# Tuning a helical minibinder against a DUF4442 protein

The target is a bacterial DUF4442 domain-containing protein: MSAIKKIYKALPESIRDTALVRTFGLFKVPLLFWISPTVVELSKERCEVRIPLNRKTKNHLKSMYFGVLAAGADCAGGLAAMKLIIESGQNVSLAFKDFKAEFHQRAEADTHFICNQGKEIADFVTKVVESGERHHMPVEIVAICPKISQEPVATFTLTLSLKNKSKKS

The starting design is a 71-residue minibinder: NHLTKKQKEELIRQIKYVIKKLKNAIEELKELIKEAEEDDDDDIEYEIEEVKMAIGWLIIAIKLLIKKLNQ

The site is a largely hydrophobic patch near the target's N-terminus. Helical stretches supply Ile4, Ile7 and Tyr8, then Thr18, Ala19, Leu20, Arg22, Thr23 and Phe27. Between them runs a loop carrying Leu11, Pro12, Ser14 and Ile15. The binder lays its second helix across this patch, while its first helix touches the loop.

Each step makes one mutation in the best design so far, called the parent. All structures and effects come from computer prediction, and none has been measured.

## Step 1: L64W

Q: How does the L64W variant bind compared with the parent?

A: It is predicted to bind more weakly. Leu64, on the binder's second helix, rests against the target's Ile15, Thr18 and Ala19. The tryptophan variant cannot be placed reliably, so its contacts are unknown, but the double ring may be too bulky for this spot. Leu64 stays.

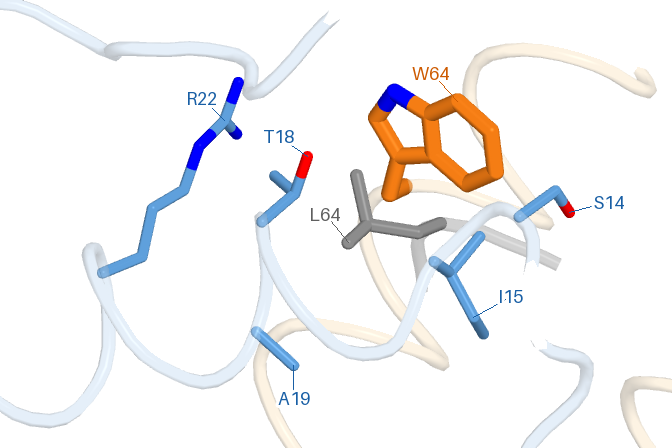
L64W beside target Ile15, Thr18 and Ala19, with the old side chain in gray, the new one in orange and target residues in blue. The close-ups each come from a single predicted structure, whose polar contacts are dashed; only those that persist from model to model count as bonds in the text.

## Step 2: L58A

Q: What is the verdict on L58A?

A: Detrimental, by prediction. In the parent, Leu58 on the second helix meets the target's Ile7. Alanine removes three carbons, probably giving up that hydrophobic contact, although the modelled complex is too uncertain to show it. The mutation is dropped.

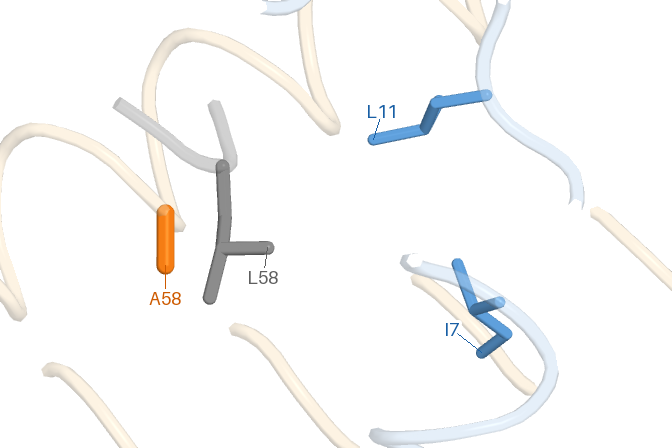
L58A near target Ile7 and Leu11.

## Step 3: M53L

Q: True or false: M53L strengthens binding to the target.

A: False; predicted binding is essentially unchanged. The binder's Met53 reaches from the second helix to target Ile4 and Phe27, and leucine touches the same pair. Either medium-sized hydrophobic side chain seems to serve. With nothing gained, the parent keeps methionine.

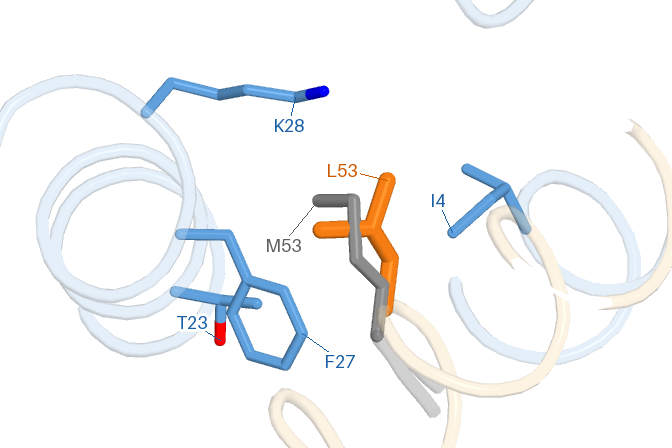
M53L with target Ile4, Thr23, Phe27 and Lys28.

## Step 4: L64Y

Q: Which label fits L64Y: beneficial, detrimental or neutral?

A: Detrimental in the prediction. Replacing the binder leucine that lies against target Ile15, Thr18 and Ala19 leaves no dependable binding geometry. Tyrosine and tryptophan both fall short here, suggesting that this surface suits a compact aliphatic group better than a large, rigid ring. Leucine remains.

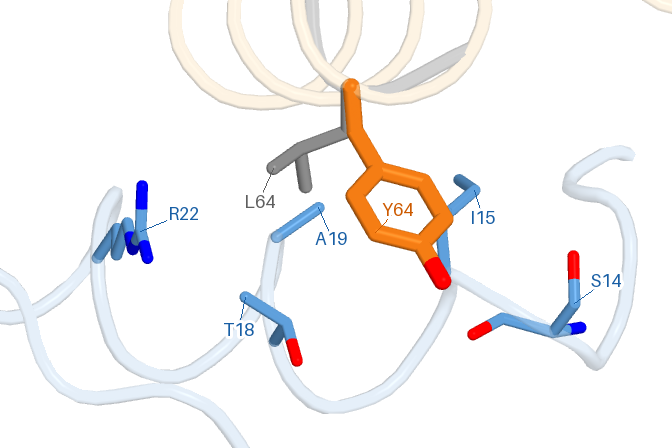
L64Y overlaid on the parent's pose, near target Ile15, Thr18 and Ala19.

## Step 5: A61L

Q: Where does the A61L variant stand relative to the parent?

A: Behind it in predicted binding. Ala61, on the binder's second helix, touches target Leu11 with a side chain of just one methyl group. The leucine variant's placement is uncertain. If the helix already lies close to the target here, extra bulk could push the two apart. Ala61 is retained.

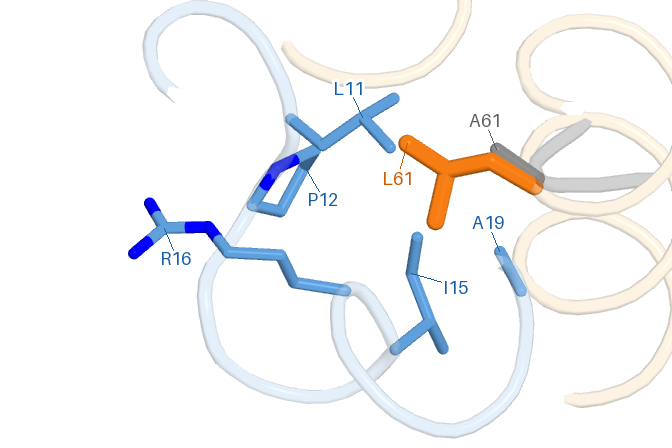
A61L superimposed on the parent's pose, among target Leu11, Ile15 and Ala19.

## Step 6: L65M

Q: Does L65M improve recognition of the target?

A: No, predicted recognition worsens. Leu65 on the second helix sits against Pro12 and Ile15 in the target's loop. Methionine is also hydrophobic, but it is unbranched and more flexible. Leucine's shape may matter, though the variant yields no trustworthy structure to check. The parent is unchanged.

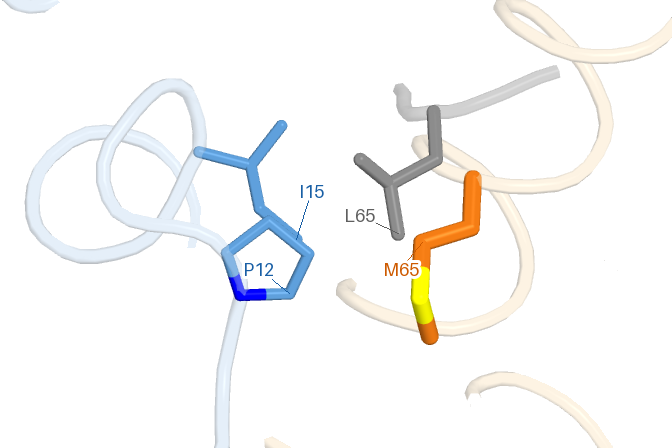
L65M next to target Pro12 and Ile15.

## Step 7: K21L

Q: How does K21L compare with the parent in binding the target?

A: It is expected to bind about as well. Lys21, on the binder's first helix, only grazes target Ala10, whereas leucine settles against it. A fuller contact with such a small side chain apparently adds little, and the mutation is not carried forward.

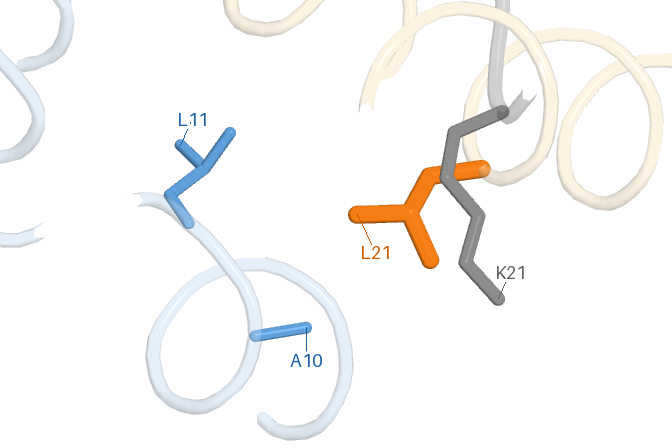
K21L alongside target Ala10 and Leu11.

## Step 8: K52Y

Q: What is the verdict on K52Y?

A: The computed effect is detrimental. Lys52 on the second helix just brushes the target's Phe27. Tyrosine could in principle pair its ring with that phenylalanine, but no well-defined complex emerges, and the contacts do not explain the loss. Lys52 stays.

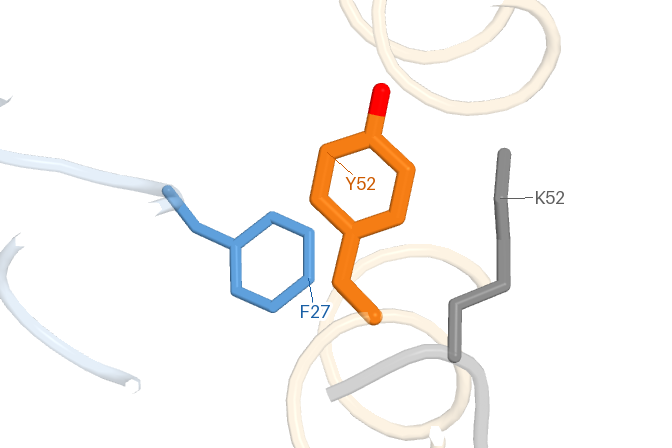
K52Y beside target Phe27.

## Step 9: K68H

Q: True or false: K68H strengthens binding.

A: False; predicted binding gets weaker. Near the end of the second helix, Lys68 forms a hydrogen bond with target Ser14. Histidine is shorter and less flexible, so it may not reach that partner, though the variant's position is too doubtful to tell. Lysine is kept.

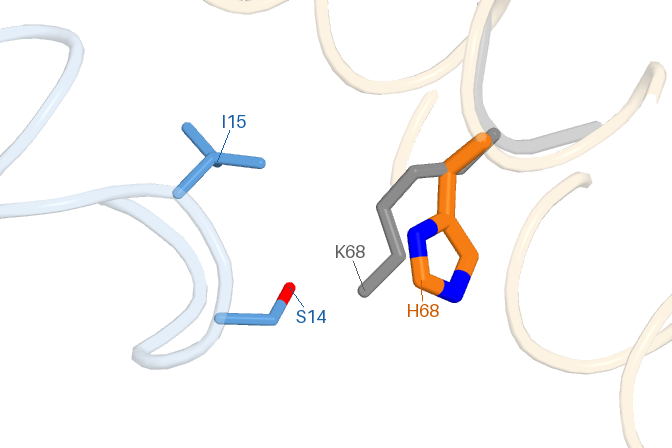
K68H near target Ser14 and Ile15.

## Step 10: L58I

Q: Is L58I beneficial, detrimental or neutral?

A: It is predicted to be detrimental. Binder Leu58 contacts target Ile7, and with isoleucine the docking becomes uncertain. Isoleucine is the same size but branches next to the backbone, which changes its shape and suits a helix less well. Together with L58A, this suggests a need for leucine's particular fit. Leu58 remains.

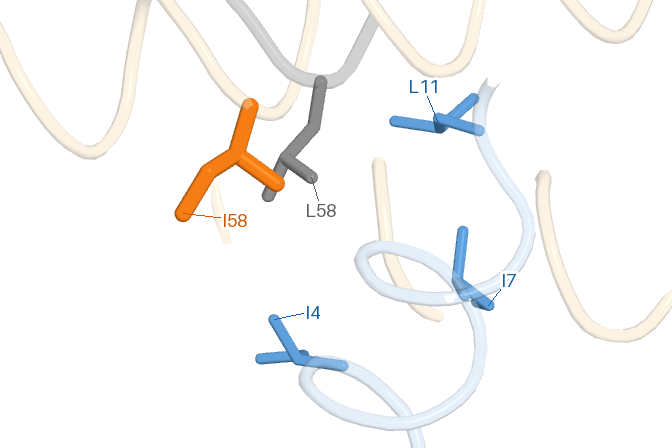
L58I with target Ile4, Ile7 and Leu11.

## Step 11: V18A

Q: Where does V18A stand against the parent?

A: Ahead of it in predicted binding. Val18 on the first helix touches target Leu11, while alanine makes no consistent target contact. On the second helix, Glu50 gains a hydrogen bond to the backbone of target Met1, Trp57 picks up target Arg16, and Ala54 loses target Ile7.

Trimming the valine may let the main binding helix settle more comfortably, and alanine also favors helical structure. V18A is carried forward in the new parent.

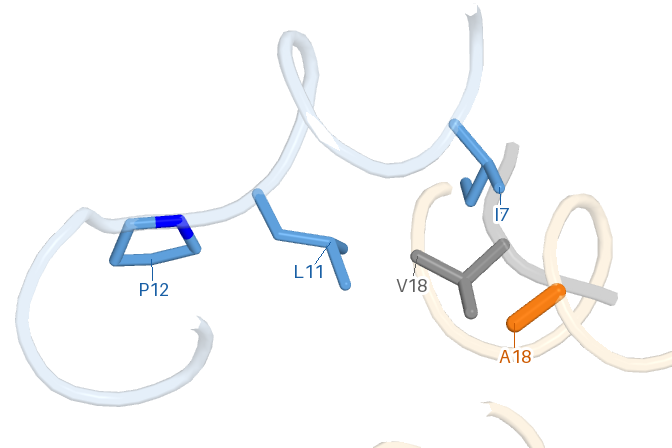
V18A near target Ile7, Leu11 and Pro12.

## Step 12: A25T

Q: Does A25T improve recognition of the target?

A: No, predicted recognition is far worse. Ala25 on the first helix has no persistent contact with the target, and the threonine variant has no reliable placement, so contacts offer no explanation. A polar, branched side chain might disturb the helix or its packing within the binder. The mutation is discarded.

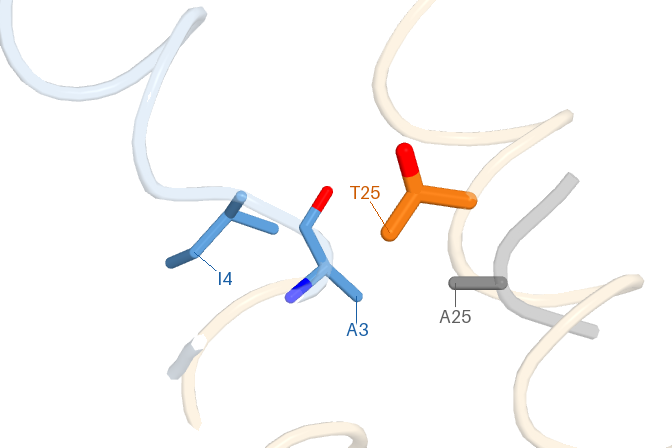
A25T laid over the parent's pose, with target Ala3 and Ile4.

## Step 13: G56A

Q: How does the G56A variant bind compared with the parent?

A: Its modelled binding is about the same. Gly56 on the second helix lies at the fringe of target Thr23 and Phe27. Alanine's methyl group makes firmer contact with Phe27, which binder Glu49 now touches too. Although alanine usually steadies a helix, no clear advantage appears, and glycine stays.

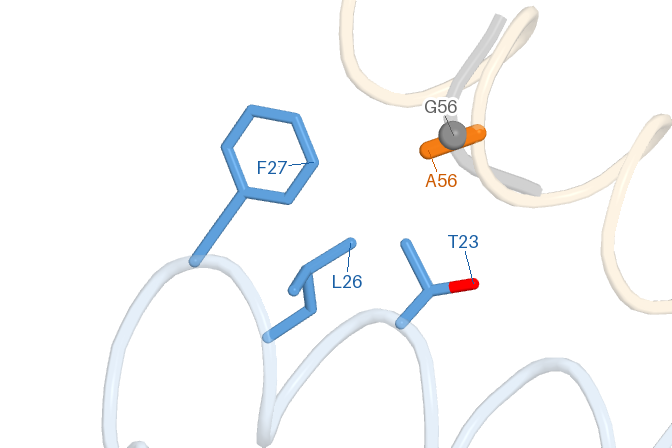
G56A facing target Thr23, Leu26 and Phe27.

## Step 14: E50D

Q: What is the verdict on E50D?

A: Neutral, as computed. Glu50 on the second helix hydrogen-bonds to the backbone of target Met1. The shorter aspartate bonds to the backbone of target Ala3 instead and nestles against Ser2 and Ala3, while binder Ala18 gains contact with target Leu11. One backbone bond seems about as useful as the other. The parent keeps Glu50.

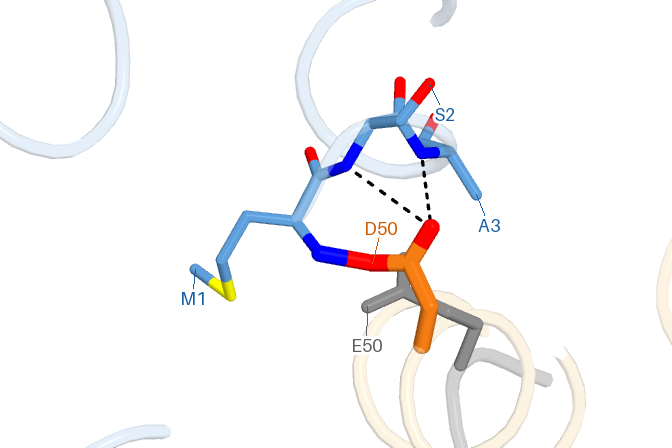
E50D beside target Met1, Ser2 and Ala3.

## Step 15: W57M

Q: True or false: W57M strengthens binding.

A: True, predicted binding improves by a large margin. Trp57 sits on the second helix at the heart of the interface, touching target Ile4, Ile7, Tyr8, Leu11, Arg16, Ala19, Leu20 and Thr23. Methionine keeps all of these except Arg16 and Leu20, and binder Glu50 now leans on target Ile4.

A flexible chain may follow this hydrophobic hollow better than a rigid double ring, allowing the surrounding helix to seat well. Touching more residues need not mean fitting better. W57M joins V18A in the parent.

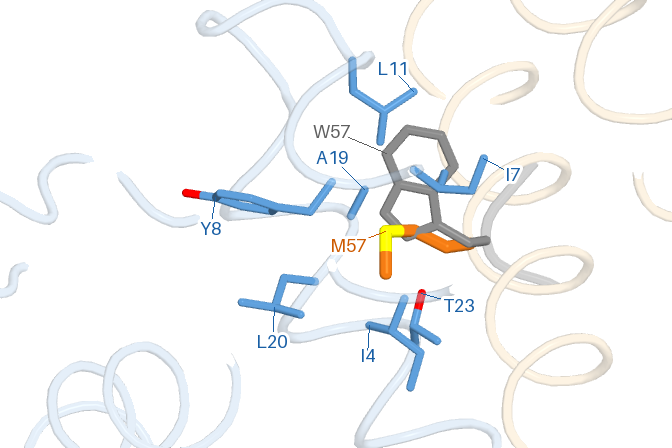
W57M among target Ile4, Ile7, Tyr8, Leu11, Ala19, Leu20 and Thr23.

## Step 16: D43E

Q: Which label fits D43E: beneficial, detrimental or neutral?

A: Neutral in the prediction. Early in the binder's second helix, neither Asp43 nor its glutamate replacement holds a contact with the target. The mutation preserves the charge and adds one carbon, presumably changing little that the target encounters. It is not adopted.

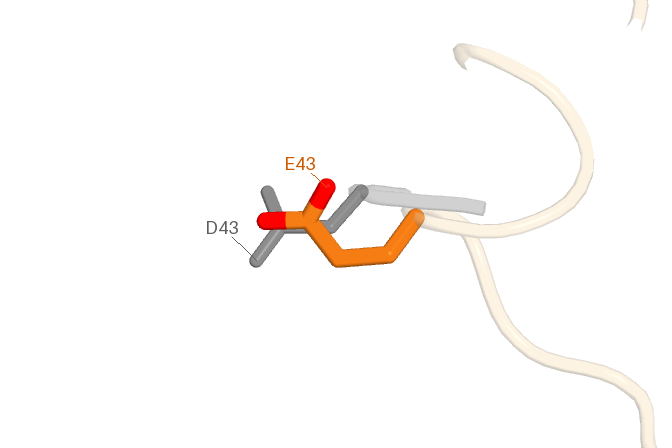
D43E, with no target residue close enough to be drawn.

## Step 17: G56A

Q: Where does G56A stand relative to the parent that now carries Met57?

A: Level with it in predicted binding. Alanine again turns glycine's glancing approach to target Thr23 and Phe27 into a contact with Phe27. Binder Leu65 gains target Pro12, but binder Met53 and Ile60 lose target Lys28 and Phe33, respectively. These shifts may cancel out. Gly56 is retained.

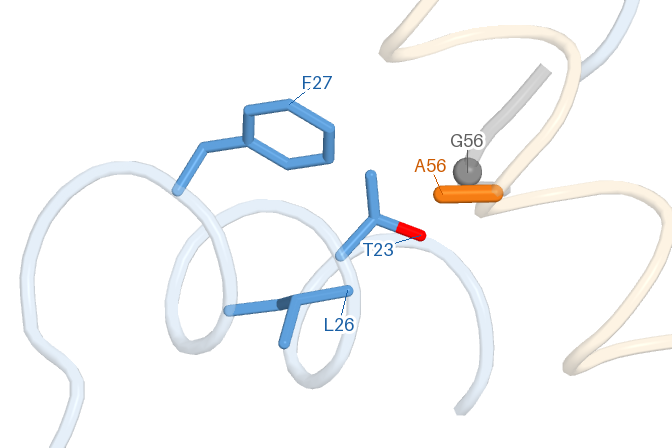
G56A near target Thr23, Leu26 and Phe27.

## Step 18: E50R

Q: Does E50R improve recognition of the target?

A: No; predicted recognition is essentially unaffected. In this parent, binder Glu50 hydrogen-bonds to target Ser2 and touches Ile4. Arginine loses the bond but keeps the Ile4 contact. Since both shortening the side chain and reversing its charge are tolerated, neither the charge nor a particular hydrogen bond looks essential. Glu50 stays.

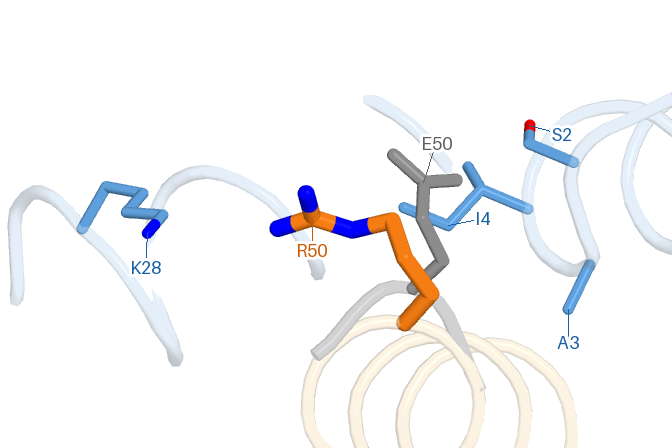
E50R with target Ser2, Ala3, Ile4 and Lys28.

## Step 19: A61F

Q: How does the A61F variant bind compared with the parent?

A: It is predicted to bind far more weakly. Binder Ala61 touches only target Leu11, while phenylalanine also reaches Pro12, Ile15, Arg16 and Ala19. Meanwhile, the hydrogen bond from binder Lys68 to target Ser14 disappears. The ring may wedge the helix away from the loop, a reading that also fits A61L. Alanine is kept.

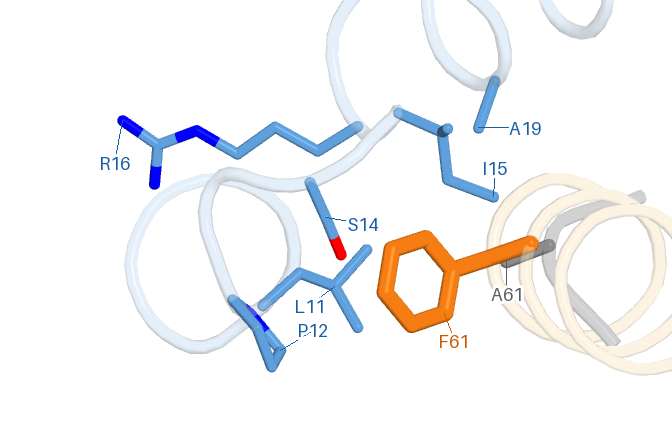
A61F among target Leu11, Pro12, Ser14, Ile15, Arg16 and Ala19.

## The resulting design

The best design carries V18A and W57M. It has a confidently modelled interface and is predicted to bind far better than the starting design.

Its sequence is: NHLTKKQKEELIRQIKYAIKKLKNAIEELKELIKEAEEDDDDDIEYEIEEVKMAIGMLIIAIKLLIKKLNQ

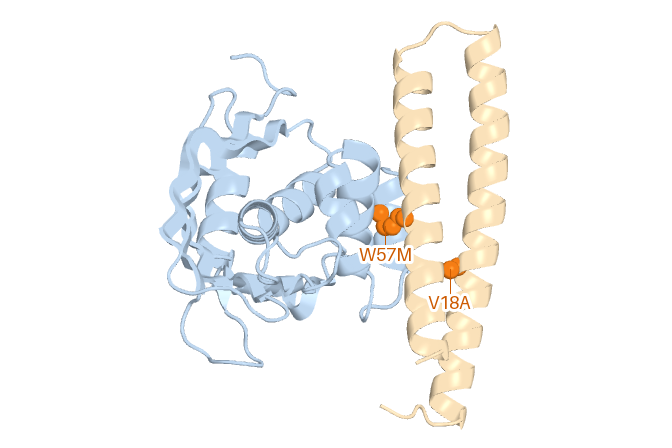
The whole complex, with the target in pale blue, the binder in pale orange and the side chains changed by V18A and W57M as orange spheres.

## What this target wants from a binder

The predictions favor a helix with a closely fitted hydrophobic face. At its center, binder position 57 does much better with methionine than with tryptophan, lying against target Ile4, Ile7, Tyr8, Leu11, Ala19 and Thr23. Leucine is favored over the alternatives tried at binder position 58, against target Ile7, and at 64 and 65, around target Ile15. Binder position 53 accepts methionine or leucine against target Ile4 and Phe27. The binder's Ile60 also makes broad contact, though no substitute is tested.

Small side chains are favored near target Leu11, with alanine preferred at binder positions 18 and 61. Among the binder's polar residues, Lys68 appears worth keeping opposite target Ser14, whereas position 50 tolerates either charge.

The predictions argue against bulk at binder position 61, large aromatic rings at 64, tyrosine at 52 and threonine at 25, even though Ala25 has no steady partner on the target. Extra contacts at 21 and 56 bring no clear benefit. Both predicted gains come from making a side chain smaller, which suggests that this site rewards a comfortable fit more than added bulk.